Biochemist: The target is a MoaD/ThiS family protein from Methanohalophilus: MAAKKVRLFANVREKAGTSEIEVNGDTVSEILDEIIAKYPNLEELIFEDGKKLRGYINILINGENIQHIEGTDSTITEKDEVAIFPPVSGG

The starting binder is an antibody Fv: VH: QVQLVQSGAEVKKPGASVKVSCKAFGYDFTSYSMHWVRQAPGQGLEWVGWISPRHDIIRYAQKFQGRVTMTRDTSISTAYMELSRLRSDDTAVYYCARTNLDSPEALESWGQGTMVTVSS VL: DIQMTQSPSSVSASVGDRVTIACQASQYIGYNLNWYQQRPGKAPQLLIYAANYLGSGVPSRFSGSGSGTDFTLTINSLQPEDFATYYCQQSLNPPLTFGGGTKLEIK

Co-folded model of the target and the binder:
Amino acid sequence: MAAKKVRLFANVREKAGTSEIEVNGDTVSEILDEIIAKYPNLEELIFEDGKKLRGYINILINGENIQHIEGTDSTITEKDEVAIFPPVSGG
Amino acid sequence: QVQLVQSGAEVKKPGASVKVSCKAFGYDFTSYSMHWVRQAPGQGLEWVGWISPRHDIIRYAQKFQGRVTMTRDTSISTAYMELSRLRSDDTAVYYCARTNLDSPEALESWGQGTMVTVSS
Amino acid sequence: DIQMTQSPSSVSASVGDRVTIACQASQYIGYNLNWYQQRPGKAPQLLIYAANYLGSGVPSRFSGSGSGTDFTLTINSLQPEDFATYYCQQSLNPPLTFGGGTKLEIK
């Protein structure tokens, strides 16, 4: 399977130690599983208990929020740009 | 280089319809949502709706529901917005705009705007 | 619908001044807030996305801050080309509503 690019922002970038990663997967769910496998320290930033996405994490395909598509079932192709934006705390 | 080129200005009578086109250049048209935003003379920006590349997802602002139709023709990389039963307060510049690659629904690329004038 | 309130509706300032523009959402939107600049007779241009990230080619004198419901656009060292109207927009839930705008006039 071809790798997908995922851009990481703010504290997700900081915890990962990189601004961009390549992972395999054809859905958001699949790429998130691989991200956590490679970067276990991101799990608590992305998921609540029981593998539910935190409400403050934005996952985008070409700038479109996955909640406006199919959520974690949304499909991703090689030409898609995926981004993970946490909320940035003011305080 | 992303470019959005809109159809020319339109003058319509109340009760008519208008269909504005937005031809896309410089990117994979099928990969990005297209938004439509209007601006009445001397007024602020108003979101009209969007059409997502995941084709069964189209959203309109409630005030336009039932009067607006957004479509696209991927063979010619063109998006359309049609507004029916026009009123004088539909007089506005209508913009198409495309999302940024890696930002939350940010509109980075904008068409030049299409002035639609509705007068009796 | 999420209502976006901008203040002030207009401001006059001199070149070199620091100007702040406020935007408030009617409900929690996290960091899903974009800022646009619109010069007279032109289409809007993206300035800030995700509350505090600069858009492509945007000068560093622009900055965004805030989260949740209260947001600020700051222009440090105002330049003559900054004469424009500024809009915030929430990007959390459709309809993706804009603020009413803030017109910046340079003295």

How does it sit on the target?

Structural biologist: The structures and binding effects are all computed, not measured. Numbering is sequential along each chain; H: and L: mark the antibody's heavy and light chains, and unprefixed residues are the target's.

The heavy chain gathers around the N62–E64 loop, with salt bridges farther out to R7, K79 and D80. Light-chain tyrosines cover F85 and the loop after it. Both chains meet the helix at H68.

Biochemist: Is the candidate with H:I57M and H:S103E predicted to bind less well than the starting design?

Structural biologist: Yes, weaker binding is predicted. H:I57 in CDR-H2 rests against I69, while H:S103 in CDR-H3 grazes L60 and G63. The candidate cannot be placed reliably, so its contacts offer no explanation.

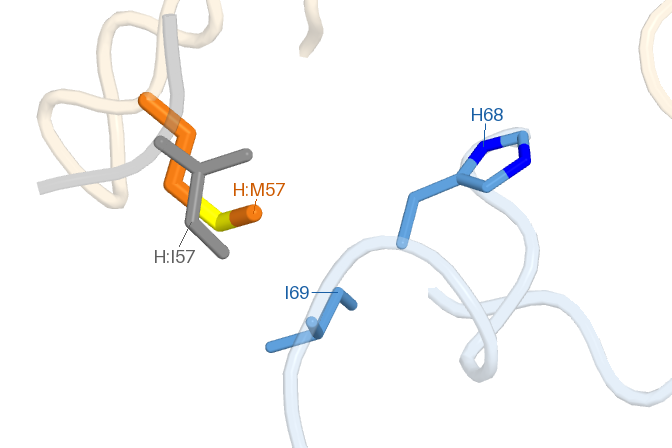
H:I57M is shown near H68 and I69, with the old side chain gray, the new one orange and target residues blue. In every panel, a dashed line is a polar contact in that particular model; the text goes by what most predictions agree on, which may be fewer bonds.

Biochemist: Does the candidate with H:S33H and H:E105W hold on more tightly?

Structural biologist: Seemingly not; its predicted grip loosens. H:S33 in CDR-H1 hydrogen-bonds to E64, and H:E105 in CDR-H3 to H68 and the backbones of G63 and N65. Rings might crowd this polar patch, though the new pose is uncertain.

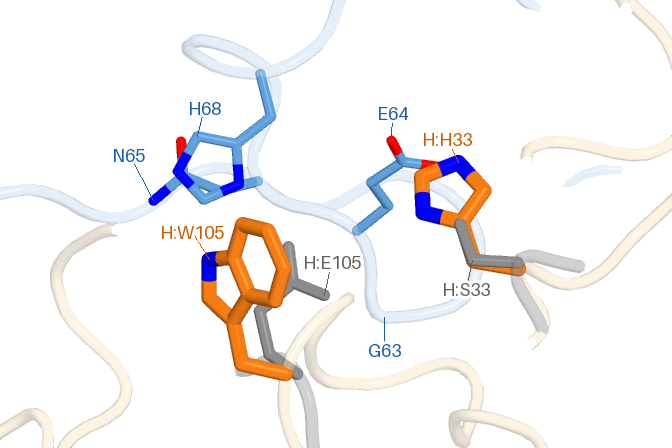
H:E105W and H:S33H are laid onto the earlier design's pose beside G63, E64, N65 and H68.

Biochemist: If H:S31L and L:G30Y were adopted, would they be worth keeping?

Structural biologist: Yes, predicted binding improves greatly, making this the running best. H:L31 in CDR-H1 keeps serine's backbone hydrogen bond to N62 and leans against K79, although H:D28 loses its salt bridge there. In CDR-L1, where glycine makes no lasting contact, L:Y30 lies against G55 and Y56. Neighbouring L:Y31 gains packing with Y56 and hydrogen bonds to its backbone and to N58. Both larger side chains plausibly cover unused surface, but their shares cannot be separated.

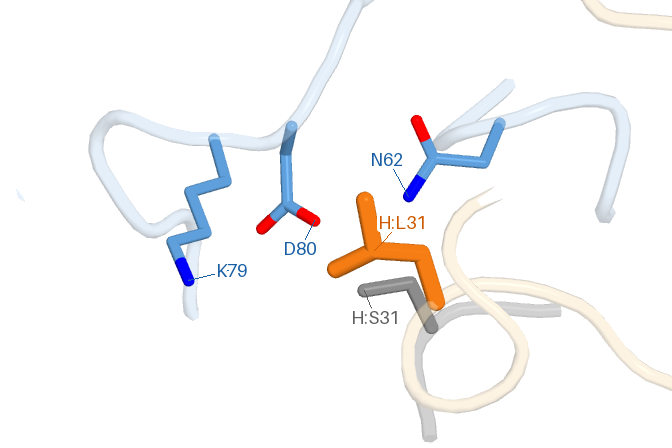
H:S31L is shown with N62, K79 and D80.

Biochemist: Is H:Y32R with H:E105S expected to bind less well than the running best?

Structural biologist: Yes, weaker binding is expected. In CDR-H1, H:R32 trades tyrosine's contact with N62 for a salt bridge to E81. H:S105 keeps the backbone bond to G63 and bonds to E64, but gives up N65 and H68. Nearby hydrogen bonds rearrange, with H:L31 losing its bond to N62. The gains apparently fail to cover the losses.

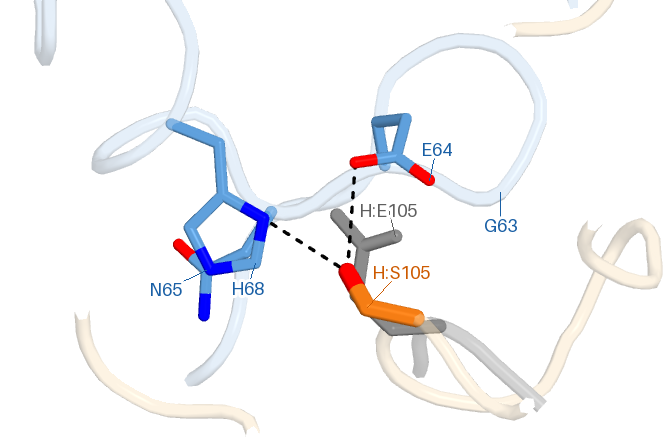
H:E105S is shown with G63, E64, N65 and H68.

Biochemist: Does the candidate with H:S33M and L:Y31N grip more tightly?

Structural biologist: Seemingly not; its modelled hold weakens. H:M33 presses against E64, which serine only brushes in the running best. L:N31 reaches V88 and the P86 backbone, but abandons tyrosine's broad contact across Y56, N58, F85 and P87. Asparagine is probably too small to replace that ring.

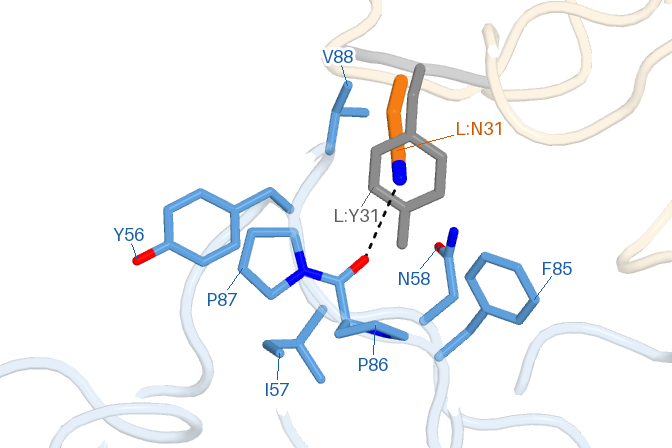
L:Y31N is shown with Y56, N58 and F85 through V88.

Biochemist: Would H:N100M and H:E105F be worth adopting?

Structural biologist: No, predicted binding declines sharply. H:N100 in CDR-H3 only skims N62 and G63, while H:E105 lies along E64, N65 and H68. No dependable pose emerges, but phenylalanine, like tryptophan, may be too bulky there.

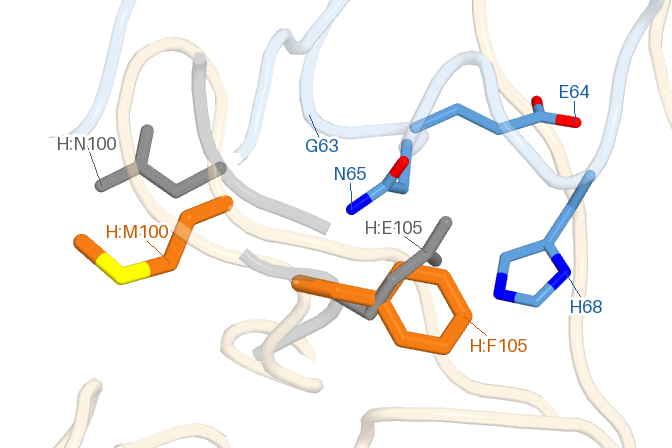
H:E105F and H:N100M are shown with G63, E64, N65 and H68.

Biochemist: Is weaker binding predicted for H:I57M with L:Y53D?

Structural biologist: Yes, weaker binding is predicted. H:M57 meets I69 just as isoleucine does. In CDR-L2, L:Y53 covers F85 and V88, whereas aspartate hardly reaches F85, and L:Y31 loses its bonds to Y56 and N58. A short, charged side chain seems poorly suited to this hydrophobic surface.

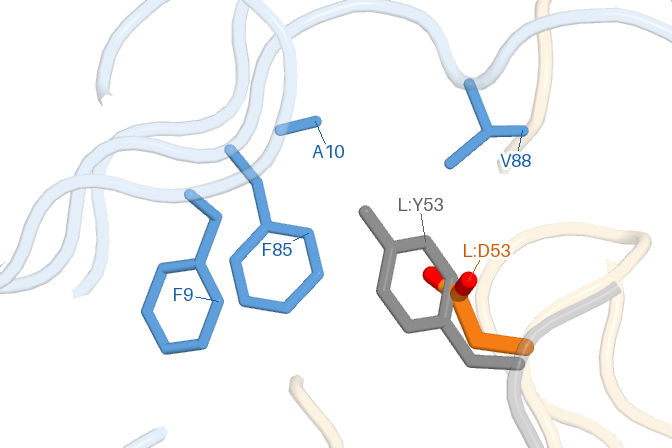
L:Y53D is shown with F9, A10, F85 and V88.

Biochemist: Do H:P104W and L:Y49D tighten the hold on the target?

Structural biologist: Seemingly not; the computed grip loosens greatly. H:P104 in CDR-H3 sits against the strand residues L60 and F85; tryptophan keeps F85 but exchanges L60 for N58. The framework residue L:Y49 also touches F85, a contact aspartate loses, and L:Y31 lets go of Y56. Together the changes probably disturb the fit against this sheet.

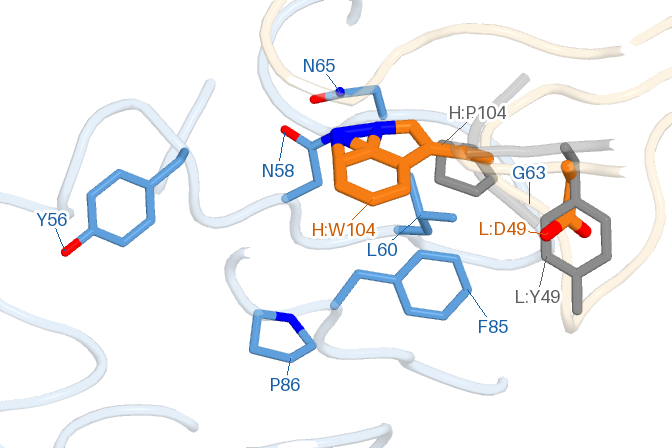
H:P104W and L:Y49D are shown with Y56, N58, L60 and F85.

Biochemist: If H:D28S and H:S103F were adopted, would they be worth keeping?

Structural biologist: No, predicted binding falls steeply. H:S28 in CDR-H1 loses only aspartate's faint contact with K79. H:F103 reaches F85, unlike the serine beside L60 and G63, but H:P104 loses F85 and H:E105 loses its bond to N65. The ring may win its contact by displacing its neighbours.

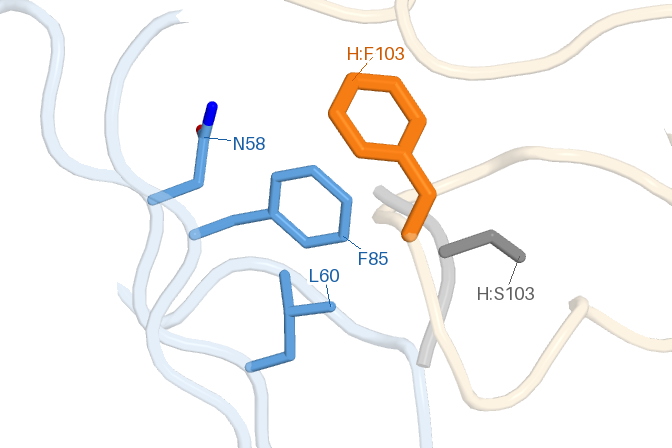
H:S103F is shown with N58, L60 and F85.

Biochemist: Is H:R59H with H:E105K expected to bind less well than the running best?

Structural biologist: Yes, much weaker binding is expected. H:R59 in CDR-H2 just grazes H68, to which H:E105 hydrogen-bonds. A long, positive lysine might fit badly there, but without a trustworthy pose that remains conjecture.

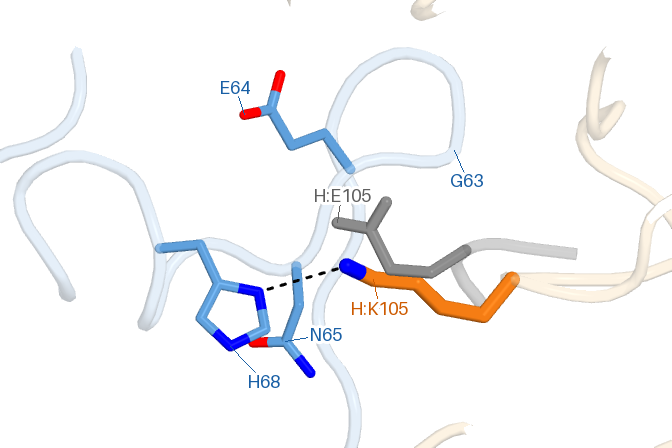
H:E105K is shown with G63, E64, N65 and H68.

Biochemist: Does the candidate with L:Y31W and L:Y53H hold on more tightly?

Structural biologist: Seemingly not; its predicted grip loosens. L:H53 retains tyrosine's contacts with F85 and V88. L:W31 keeps most of the old packing but loses hydrogen bonds to N58 and the F85 backbone, and H:D102 slips off F9. Tyrosine's hydroxyl may therefore matter at L:31, as well as its ring.

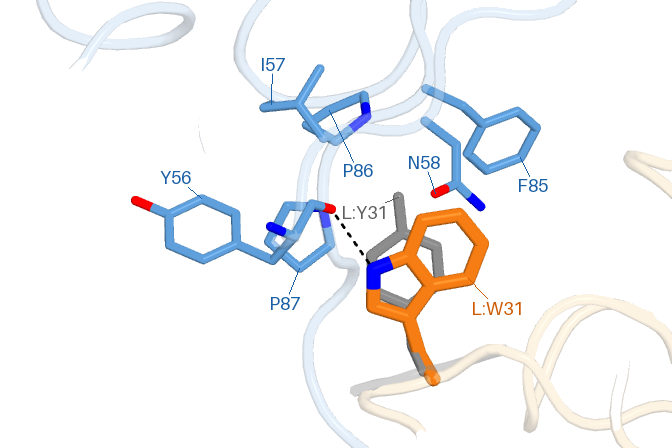
L:Y31W is shown with Y56, N58, F85, P86 and P87.

Biochemist: Would L:N93S and L:P94L be worth keeping?

Structural biologist: Yes, predicted binding improves, and both CDR-L3 changes join the running best. L:S93 brushes H68 as asparagine does, and L:L94 rests against it as proline does. Elsewhere, H:H55 gains a hydrogen bond to the T75 backbone. Replacing proline might let the loop settle differently, but such similar contacts leave the gain largely unexplained.

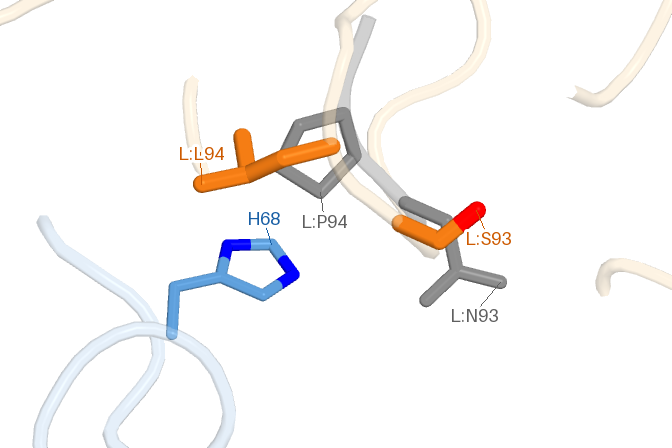
L:P94L and L:N93S are shown with H68.

Biochemist: Is H:L101R with H:E105G predicted to bind less well than the running best?

Structural biologist: No; better binding is predicted, and this becomes the running best. H:L101 in CDR-H3 touches N62 and E81. Arginine preserves its backbone bond to G63 and adds a salt bridge to E81, despite lying against the similarly charged R7. H:G105 gives up glutamate's bonds to G63 and H68 and scarcely meets the target. The salt bridge may outweigh that loss, or glycine may relax the loop; either way, glutamate is dispensable in this combination.

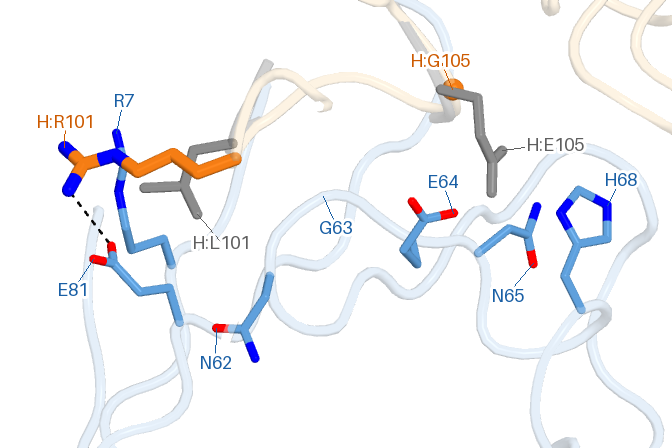
H:L101R and H:E105G are shown with R7, N62, G63, H68 and E81.

Biochemist: Do H:W50R and L:Y49L give a tighter hold?

Structural biologist: Seemingly not; the modelled grip weakens. H:W50 in CDR-H2 lies against E64 and H68. Arginine forms a salt bridge to E64 and bonds to the H68 backbone, but H:S33 and H:H35 lose their contacts with E64. L:L49 loses tyrosine's contact with F85. The new charge pair apparently cannot make up for these losses.

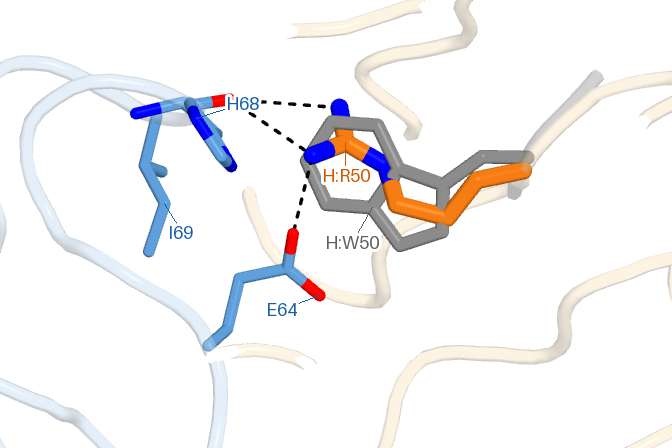
H:W50R is shown with E64, H68 and I69.

Biochemist: If H:L31Q and H:S103H were adopted, would they be worth keeping?

Structural biologist: No, predicted binding declines greatly. They replace the leucine against K79 and the serine beside L60 and G63. The new pose is unresolved, though crowding at H:103 would be consistent with the glutamate and phenylalanine candidates too.

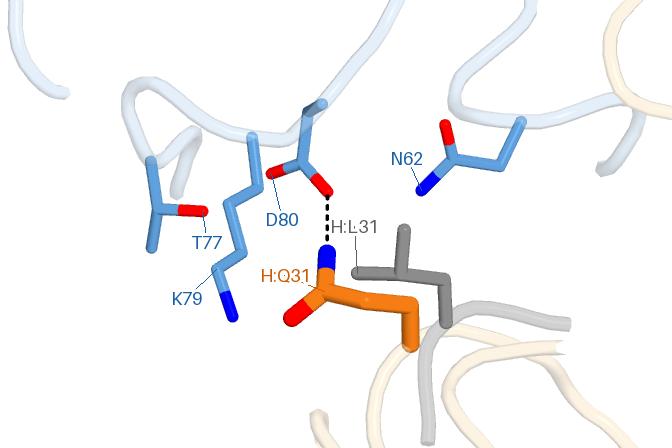
H:L31Q is shown with N62, T77, K79 and D80.

Biochemist: Is weaker binding expected from H:S33F with L:Y30N?

Structural biologist: Yes, far weaker binding is expected. H:S33 already fits against E64, and L:Y30 covers G55 and Y56. Phenylalanine could crowd the first site while asparagine uncovers the second, but there is no reliable pose to confirm either.

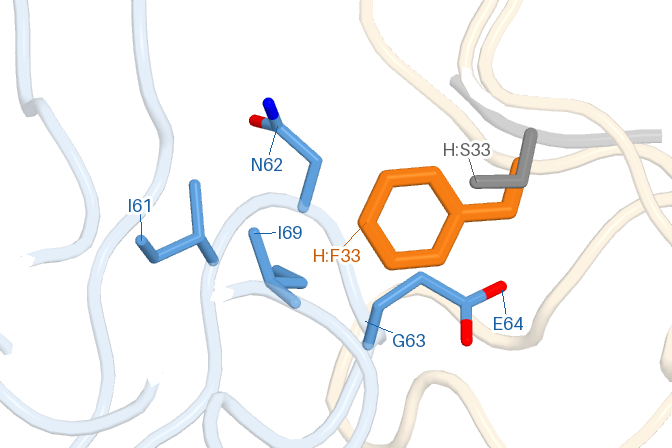
H:S33F is laid onto the earlier design's pose beside I61 through E64 and I69.

Biochemist: Which design is best overall?

Structural biologist: The one carrying H:S31L, H:L101R, H:E105G, L:G30Y, L:N93S and L:P94L. It has a confidently modelled interface and is predicted to bind far better than the start.

Its sequence is: VH: QVQLVQSGAEVKKPGASVKVSCKAFGYDFTLYSMHWVRQAPGQGLEWVGWISPRHDIIRYAQKFQGRVTMTRDTSISTAYMELSRLRSDDTAVYYCARTNRDSPGALESWGQGTMVTVSS VL: DIQMTQSPSSVSASVGDRVTIACQASQYIYYNLNWYQQRPGKAPQLLIYAANYLGSGVPSRFSGSGSGTDFTLTINSLQPEDFATYYCQQSLSLPLTFGGGTKLEIK

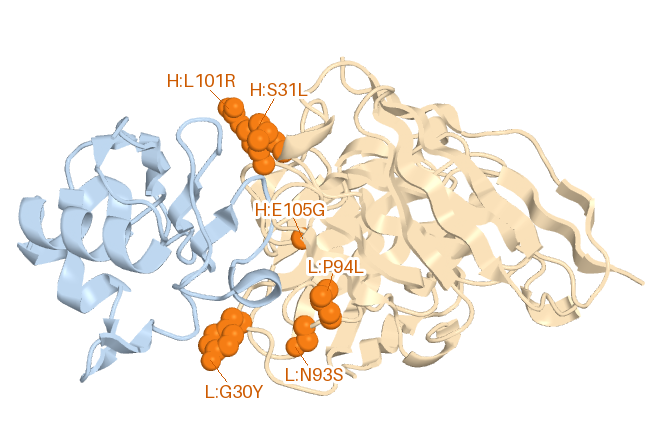
The whole final complex is shown with the target pale blue, the binder pale orange and side chains that differ from the start as orange spheres.

Biochemist: What does this target want from a binder?

Structural biologist: The changes come in pairs, so preferences at single positions are inferences. On the light chain, the predictions favor tyrosines: L:Y30 against G55 and Y56, L:Y31 spanning Y56, N58 and F85 through P87, and L:Y49 and L:Y53 over F85. Leucine at L:94, paired with serine at L:93, suits the site by H68.

On the heavy chain, they favor hydrogen bonds to the N62–E64 loop, surrounded by complementary charges: H:R101 with E81, H:R54 with D80 and H:D102 with R7. Nonpolar packing comes from H:L31 at K79, H:W50 at E64 and H68, H:I57 at I69 and H:P104 at L60. Small residues fare best at H:33 and H:103, as does glycine at H:105 alongside H:R101.

The predictions disfavor bulk at those three positions, replacing the light-chain tyrosines, and adding salt bridges at the expense of existing packing and hydrogen bonds.